The target was a bacterial protein containing a CENP-V/GFA domain. Its binding site combined strands and loops, mostly near the N terminus, with a loop and helix toward the C terminus.

Target sequence: MKMIASCHCSAVQIAVAHFPTEVTECNCSLCHSYGVLWSYYAAGDVISVPDSSLTDTYAWAGHNVDFHRCRTCGCVTHWVPRDAKRDRRGINARLFPAHALEDLHIRRRDGAGTGKFLNWPAGAT

Starting design, a helical minibinder of 64 residues: DEHKEFFRKILAKLKKRGDKTAILEFAADYSKQLILLAEEDKDSKEEMKKLLAMAKEAIKEAKQ

A model of the two together, with the target as the first chain:
Amino acid sequence: MKMIASCHCSAVQIAVAHFPTEVTECNCSLCHSYGVLWSYYAAGDVISVPDSSLTDTYAWAGHNVDFHRCRTCGCVTHWVPRDAKRDRRGINARLFPAHALEDLHIRRRDGAGTGKFLNWPAGAT
Amino acid sequence: DEHKEFFRKILAKLKKRGDKTAILEFAADYSKQLILLAEEDKDSKEEMKKLLAMAKEAIKEAKQ
């Protein structure tokens, strides 16, 4: 089921092949400051991305990814790895329709420390 | 068909808890989603119009 993650002003629209089955909360200082929940995709499951002129980027710590935000309304939208070989993308799941995330499992990632999931696979039965 | 089930599942949950504000917020945001999907894939336009009618009905019922 194709979905669109859209910033508040709709200038940035990201088409994805499916609605996420879970989201990730990362505890690093940047993700905490954003208040973001990440949905992760393989690059091939990100069907369309916005023109790069519509976003600004930020890189922090290890400079492994570019974090995008809408230039117009400021919403954090997605991240893209700087290494072209990496097949993973992060989409801000809060840009899906309101209340659509309420029942999703929240994975907690220790991005500030180990990089491992704190509750994985705590509910993986 | 998947979009219909997605909308109905979430709407039914919000209705069960009696949260009229959440129903209105979800129906409005999902209506935006349907418009964006119809623009992204013109072949889905007729399906998205049918789902948009369902979203409008949910809004009308929540305001009663």

The binder's first helix reached from target M1 to target D103, while its second lay across target I4, P97 and H99. All structures and effects on binding were computed, not measured. Each step made several substitutions in the template, the best design up to that point.

Step 1 made R17V, E25K, Y30L and L37F in the binder. R17 had formed a salt bridge with target E102, E25 had hydrogen-bonded to target H99, Y30 had grazed target P97, and L37 had rested on target K2, M3 and I4. Predicted affinity decreased sharply. The binder shifted, the salt bridge disappeared, K25 turned to target C7 and H8, and F37 kept only target K2. Losing polar anchors probably contributed.

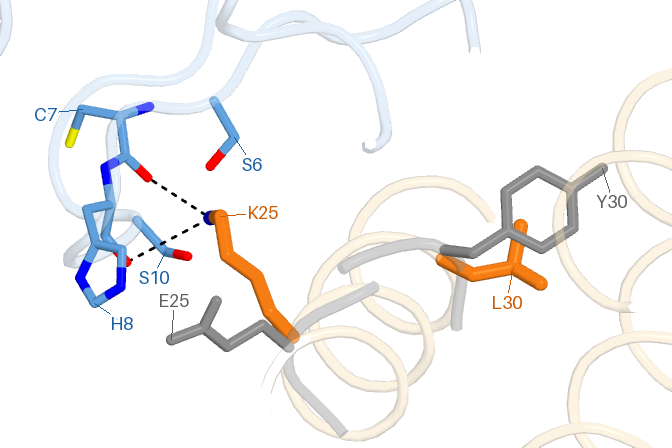
E25K and Y30L near target S6, C7, H8 and S10, with the old binder overlaid on the new pose (old side chains gray, new ones orange, target residues blue). Here and below, any dashes link polar atoms that lie close in one sampled model; the text goes by what most predictions agree on, which may be fewer bonds.

Step 2 combined F6L, R17M and E40R. F6 had nestled among target M1, M3, F19 and A100, R17 had paired with target E102, and E40 had lain against target I4 and A15. The set was predicted to weaken binding greatly. R40 gained hydrogen bonds to target Q13 and S48, but L6 reached only target M1 and M17 had no lasting partner. The new bonds apparently could not replace aromatic packing and a charge pair.

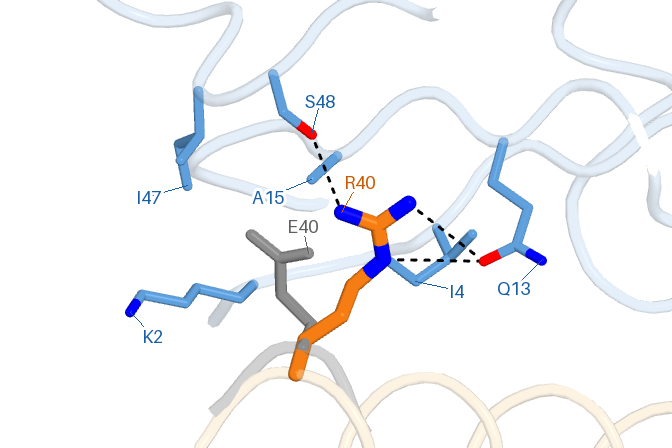
E40R beside target I4, Q13, A15 and S48.

Step 3 introduced R17K, E25Q, K32R and Q33R. R17 and E25 had engaged target E102 and H99, K32 had hydrogen-bonded to target C7 and S10, and Q33 to the backbone of target I4. Modelled affinity fell steeply. K17 kept the salt bridge and R33 reached target L95 and F96, but Q25 and R32 lost their hydrogen bonds. Preserving charge at position 32 seemed insufficient to preserve its geometry.

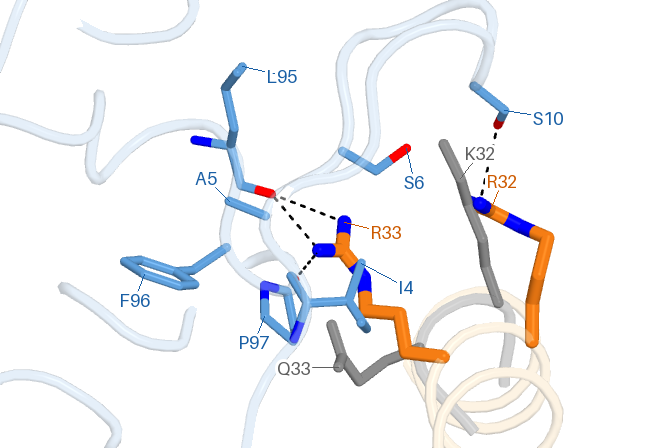
Q33R and K32R with target I4, S10, L95, F96 and P97.

Step 4 tried R17E, D29L, L37H and E40D. R17 had paired with target E102, D29 had contacted target P97 and A98, and L37 and E40 had covered target I4. These substitutions were predicted to be very harmful. The binder could not be placed reliably, perhaps partly because E17 would face a like charge.

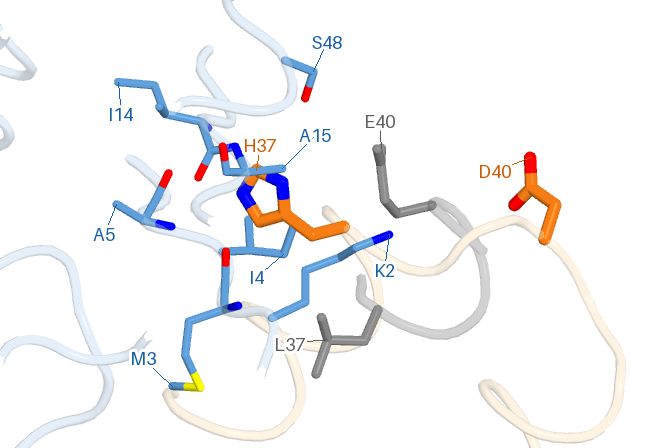
L37H and E40D, overlaid on the template's pose, near target K2, M3, I4 and A15.

Step 5 made K13S, E25D, D29P and L36E. K13 had formed a salt bridge with target D103, E25 and D29 had held the target loop around A98, and L36 had touched target I4 and Q13. Predicted binding diminished severely, and no dependable complex emerged. Proline lacks a backbone amide hydrogen and may have disrupted the second helix.

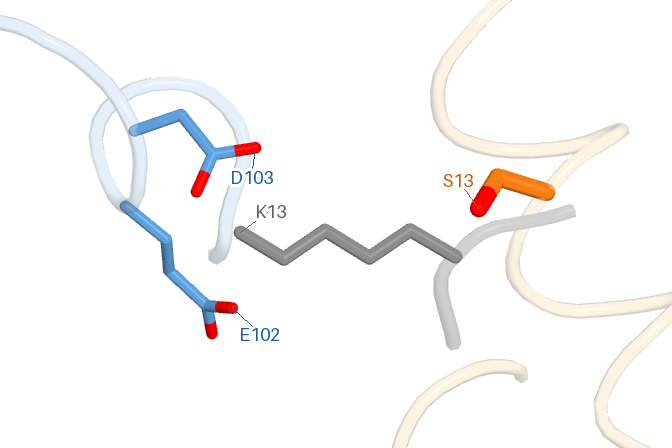
K13S, overlaid on the template's pose, near target E102 and D103.

Step 6 combined K13D, E25S, Y30H and L37D, whose original residues had met target D103, H99, P97 and I4, respectively. Predicted affinity dropped sharply, leaving the binder's position uncertain. D13 plausibly repelled the acidic patch, while D37 put a charge where leucine had packed.

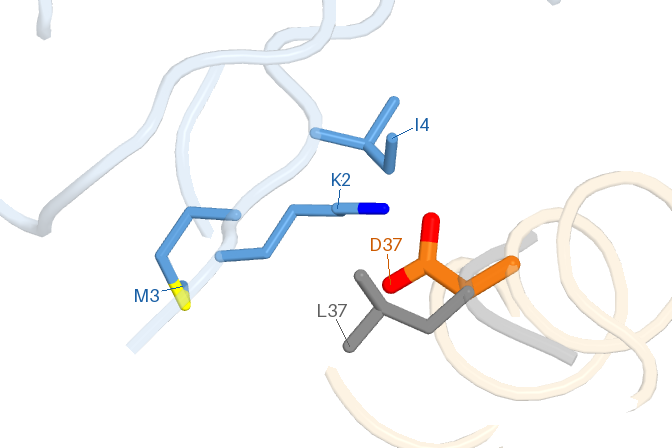
L37D, overlaid on the template's pose, beside target K2, M3 and I4.

Step 7 introduced E2V, F6H, F26Y and L36Y. E2 and F6 had shared target M1, F26 had covered target P97 and H99, and L36 had touched target I4 and Q13. Binding was predicted to weaken greatly. No reliable arrangement was found, though the polar groups added at positions 6, 26 and 36 may have been costly to bury.

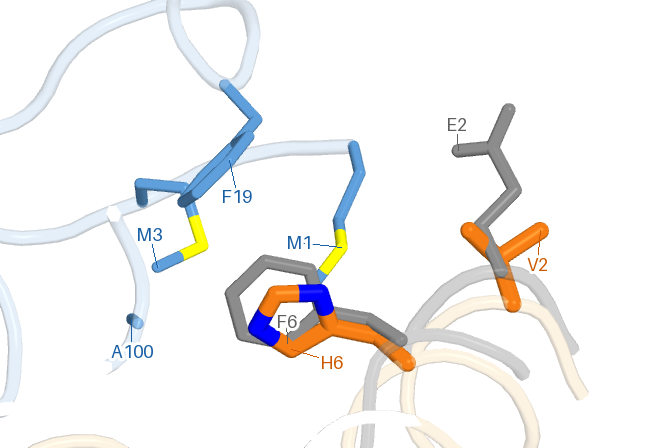
F6H and E2V with target M1, M3, F19 and A100.

Step 8 made D29I, Q33S, E40F and K60E. D29 and Q33 had hydrogen-bonded to the target backbone at A98 and I4, E40 had touched target I4 and A15, and K60 had no steady partner. Predicted affinity decreased. S33 kept its hydrogen bond and F40 extended to target I47 and S48, but I29 lost the bond to target A98. Its branched side chain may have suited this helical position poorly.

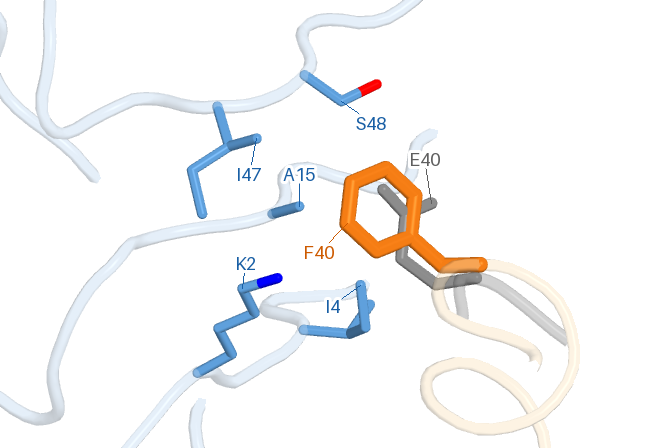
E40F among target K2, I4, A15, I47 and S48.

Step 9 repeated Q33S and E40F, both facing target I4, alongside K13R and D29S. K13 had paired with target D103, and D29 had contacted target P97 and A98. This combination was predicted to strengthen binding, and all four substitutions entered the template. R13 kept the salt bridge, S29 kept the backbone hydrogen bond, and F40 again reached target I47 and S48. The difference from step 8 therefore lay at positions 13, 29 or 60, with a smaller residue 29 one plausible explanation.

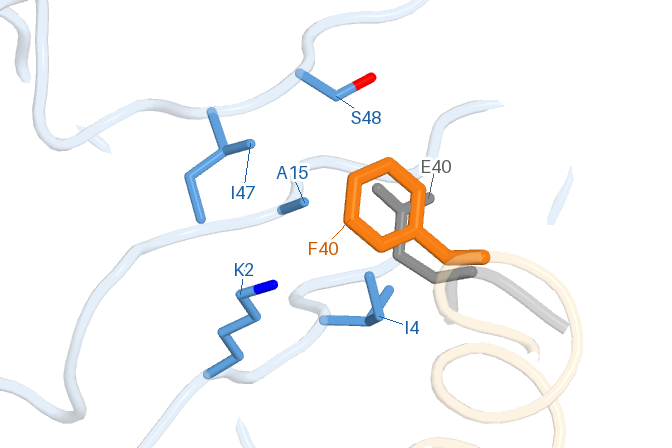
E40F with target I4, A15, I47 and S48.

Step 10 tried E25R, F26Y, S33N and D41F. The outgoing residues had contacted target H99, P97, I4 and K2, respectively, D41 through a salt bridge. The set was predicted to be very harmful. N33 added packing, but R25 lost target H99, F41 could not pair with a charge, and K32 released the target backbone. The polar losses probably outweighed the added packing.

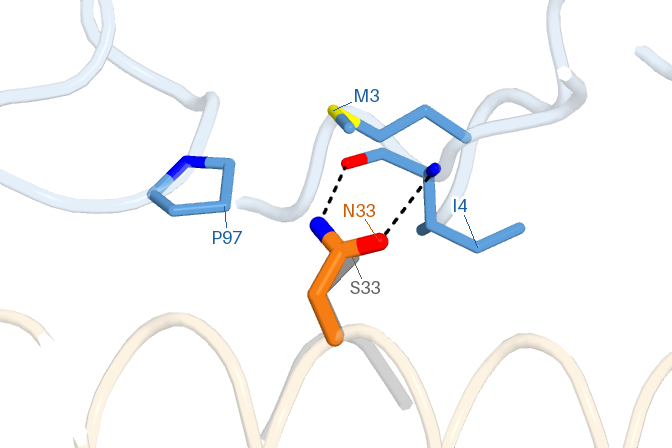
S33N beside target M3, I4 and P97.

Step 11 combined H3Y, Y30M and F40Y. H3 had contacted target M1 and K2, Y30 had rested on target P97, and F40 had covered the patch around target I47. Modelled affinity decreased. The replacements kept those partners, so their own contacts did not explain the result, although F6 lost target A100 and S33 lost its bond to target I4.

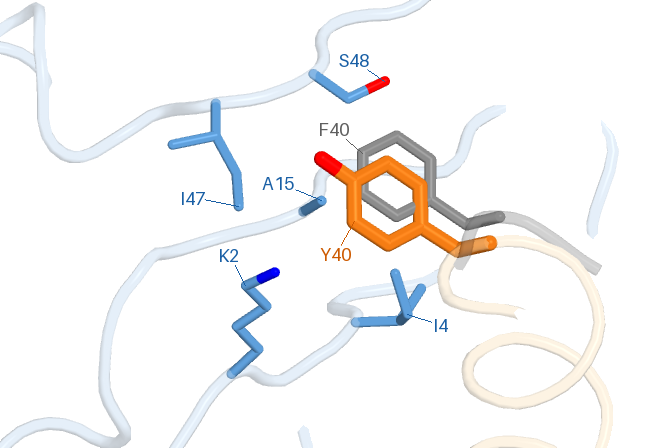
F40Y among target I4, A15, I47 and S48.

Step 12 made H3Y, F26T and D41Y. H3 and D41 had both engaged target K2, and F26 had leaned on target P97. Binding was predicted to diminish greatly, and the complex could not be modelled with confidence. Removing both an aromatic contact and a salt bridge was a possible cause.

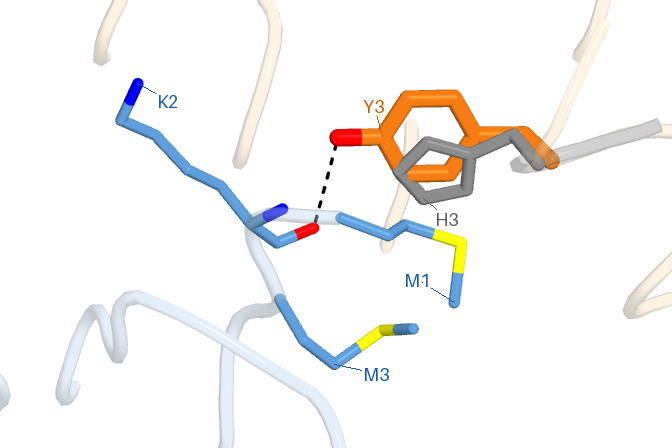
H3Y beside target M1, M3 and K2.

Step 13 introduced D1E, E2N and S29A. D1 had lacked a stable contact, while E2 and S29 had hydrogen-bonded to the target backbone at M1 and A98. Predicted affinity increased, and all three substitutions were carried forward. E1 and N2 only brushed target M1, A29 sat against target P97, and F26 regained target H99. Both hydrogen bonds were gone, but alanine's small size and preference for helices may have compensated.

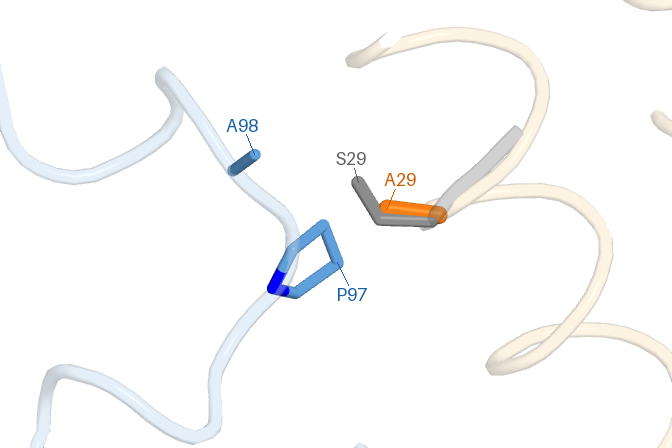
S29A next to target P97 and A98.

Step 14 tried F6L, Y30V and K32L. F6 had packed against target M1, M3 and F19, and Y30 against target P97, while K32 had hydrogen-bonded to target S6, C7, H8 and S10. Predicted affinity fell steeply, with no trustworthy placement. Leucine could not supply lysine's hydrogen bonds, and the smaller residues at 6 and 30 probably left gaps.

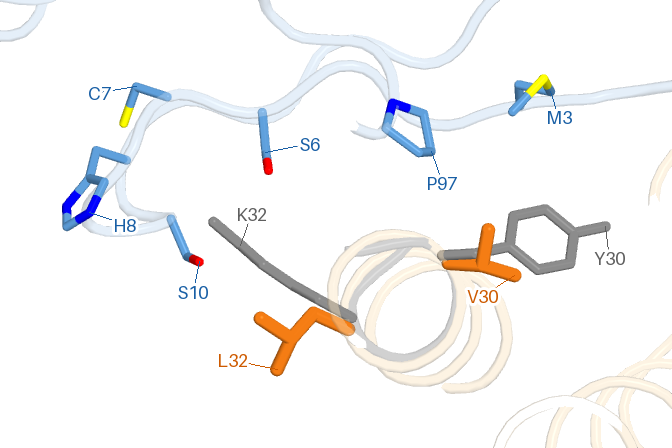
K32L and Y30V, overlaid on the template's pose, near target S6, C7, H8, S10 and P97.

Step 15 combined F6V, R13L, Y30I and D41W. F6 and Y30 had touched target F19 and P97, R13 had paired with target E102 and D103, and D41 with target K2. The set was predicted to weaken binding severely. Its contacts could not be established, but losing charge pairs at both ends of the interface likely mattered.

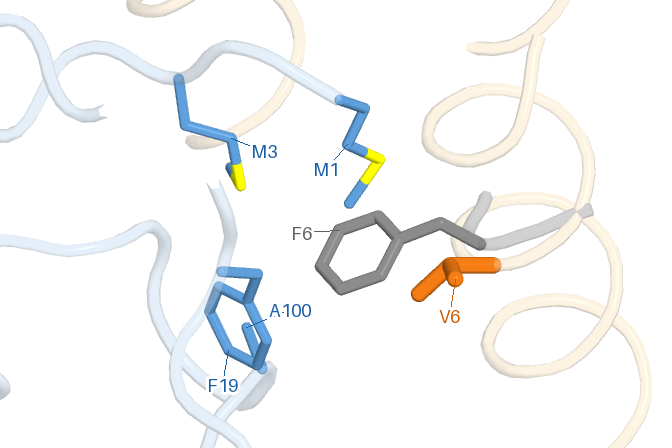
F6V, overlaid on the template's pose, near target M1, M3, F19 and A100.

Step 16 made E1T, R13W, K32Q and L36K. E1 had grazed target M1, R13 had engaged the acidic patch, K32 the target loop around C7, and L36 target I4 and Q13. Computed affinity decreased greatly. K36 took over hydrogen bonds to target S6 and S10, and binder K9 paired with target D103, but Q32 disengaged and W13 merely rested on target E102. The substitute interactions appeared to be poor replacements.

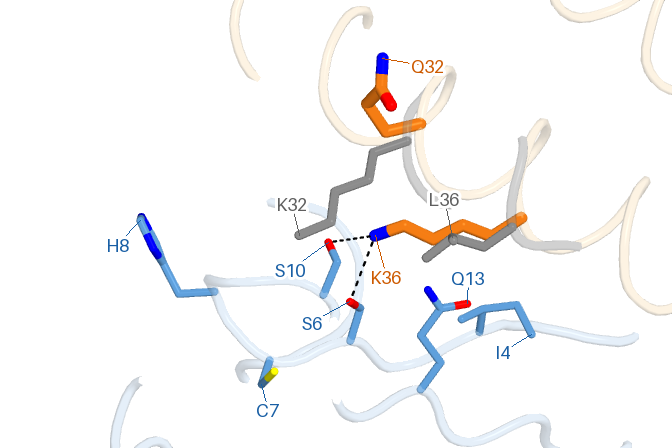
L36K and K32Q with target I4, S6, C7, H8, S10 and Q13.

Step 17 introduced I10L, A22L and E25K. I10 had touched target A100, while A22 and E25 had met target H99. The substitutions were predicted to be highly harmful, and no convincing complex resulted. Extra bulk and a reversed charge beside target H99 may have been responsible.

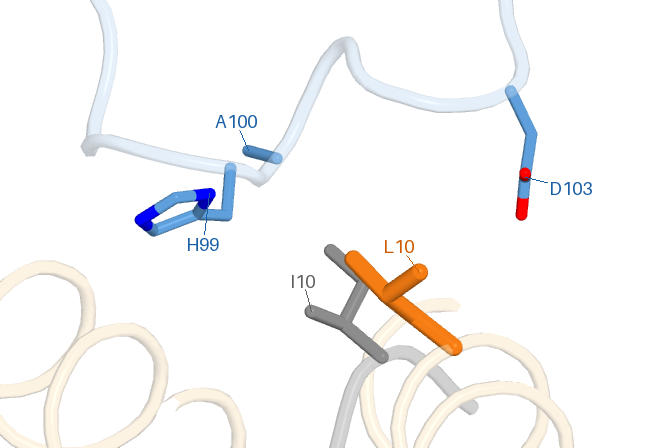
I10L near target H99, A100 and D103.

Step 18 tried R17F, A22S and L36M. R17 had paired with target E102, A22 had touched target H99, and L36 target I4 and Q13. Binding was predicted to weaken. S22 kept its contact and M36 added target S6, but F17 had no steady partner and K32 lost its bond to target C7. These polar losses were the likeliest cause.

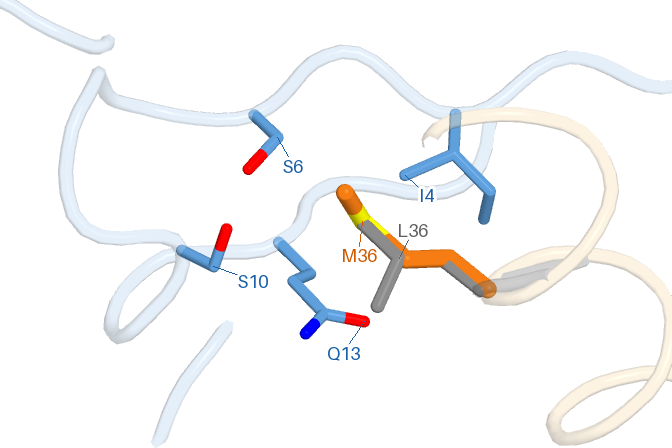
L36M beside target I4, S6, S10 and Q13.

The best design was thus the template from step 13, carrying D1E, E2N, K13R, D29A, Q33S and E40F. It had a confidently modelled interface and was predicted to bind more strongly than the starting design.

Final sequence: ENHKEFFRKILARLKKRGDKTAILEFAAAYSKSLILLAEFDKDSKEEMKKLLAMAKEAIKEAKQ

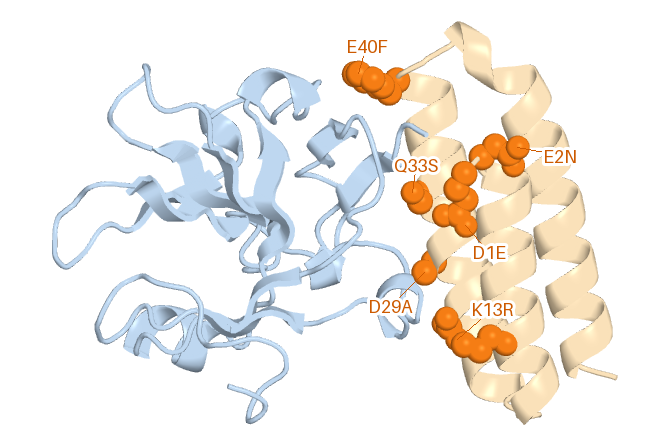
The final complex, with the target pale blue, the binder pale orange and side chains that differ from the start as orange spheres.

Because substitutions always came in groups, preferences at single positions remained inferences. The predictions favored hydrophobic packing from F6 against target M1, M3 and F19, from F26 and Y30 against target P97, and from L36, L37 and F40 around target I4. They favored small residues at 29 and 33, with serine at 33 enough to bond the target backbone. Around this packing they favored complementary polar groups: arginines at 13 and 17 for target E102 and D103, glutamate at 25 for target H99, lysine at 32 for the target segment from S6 to S10, and aspartate at 41 for target K2. They disfavored designs that removed or reversed these charges, replaced the phenylalanine at 6 or 26, placed a charge at 36 or 37, or put a bulky residue or proline at 29.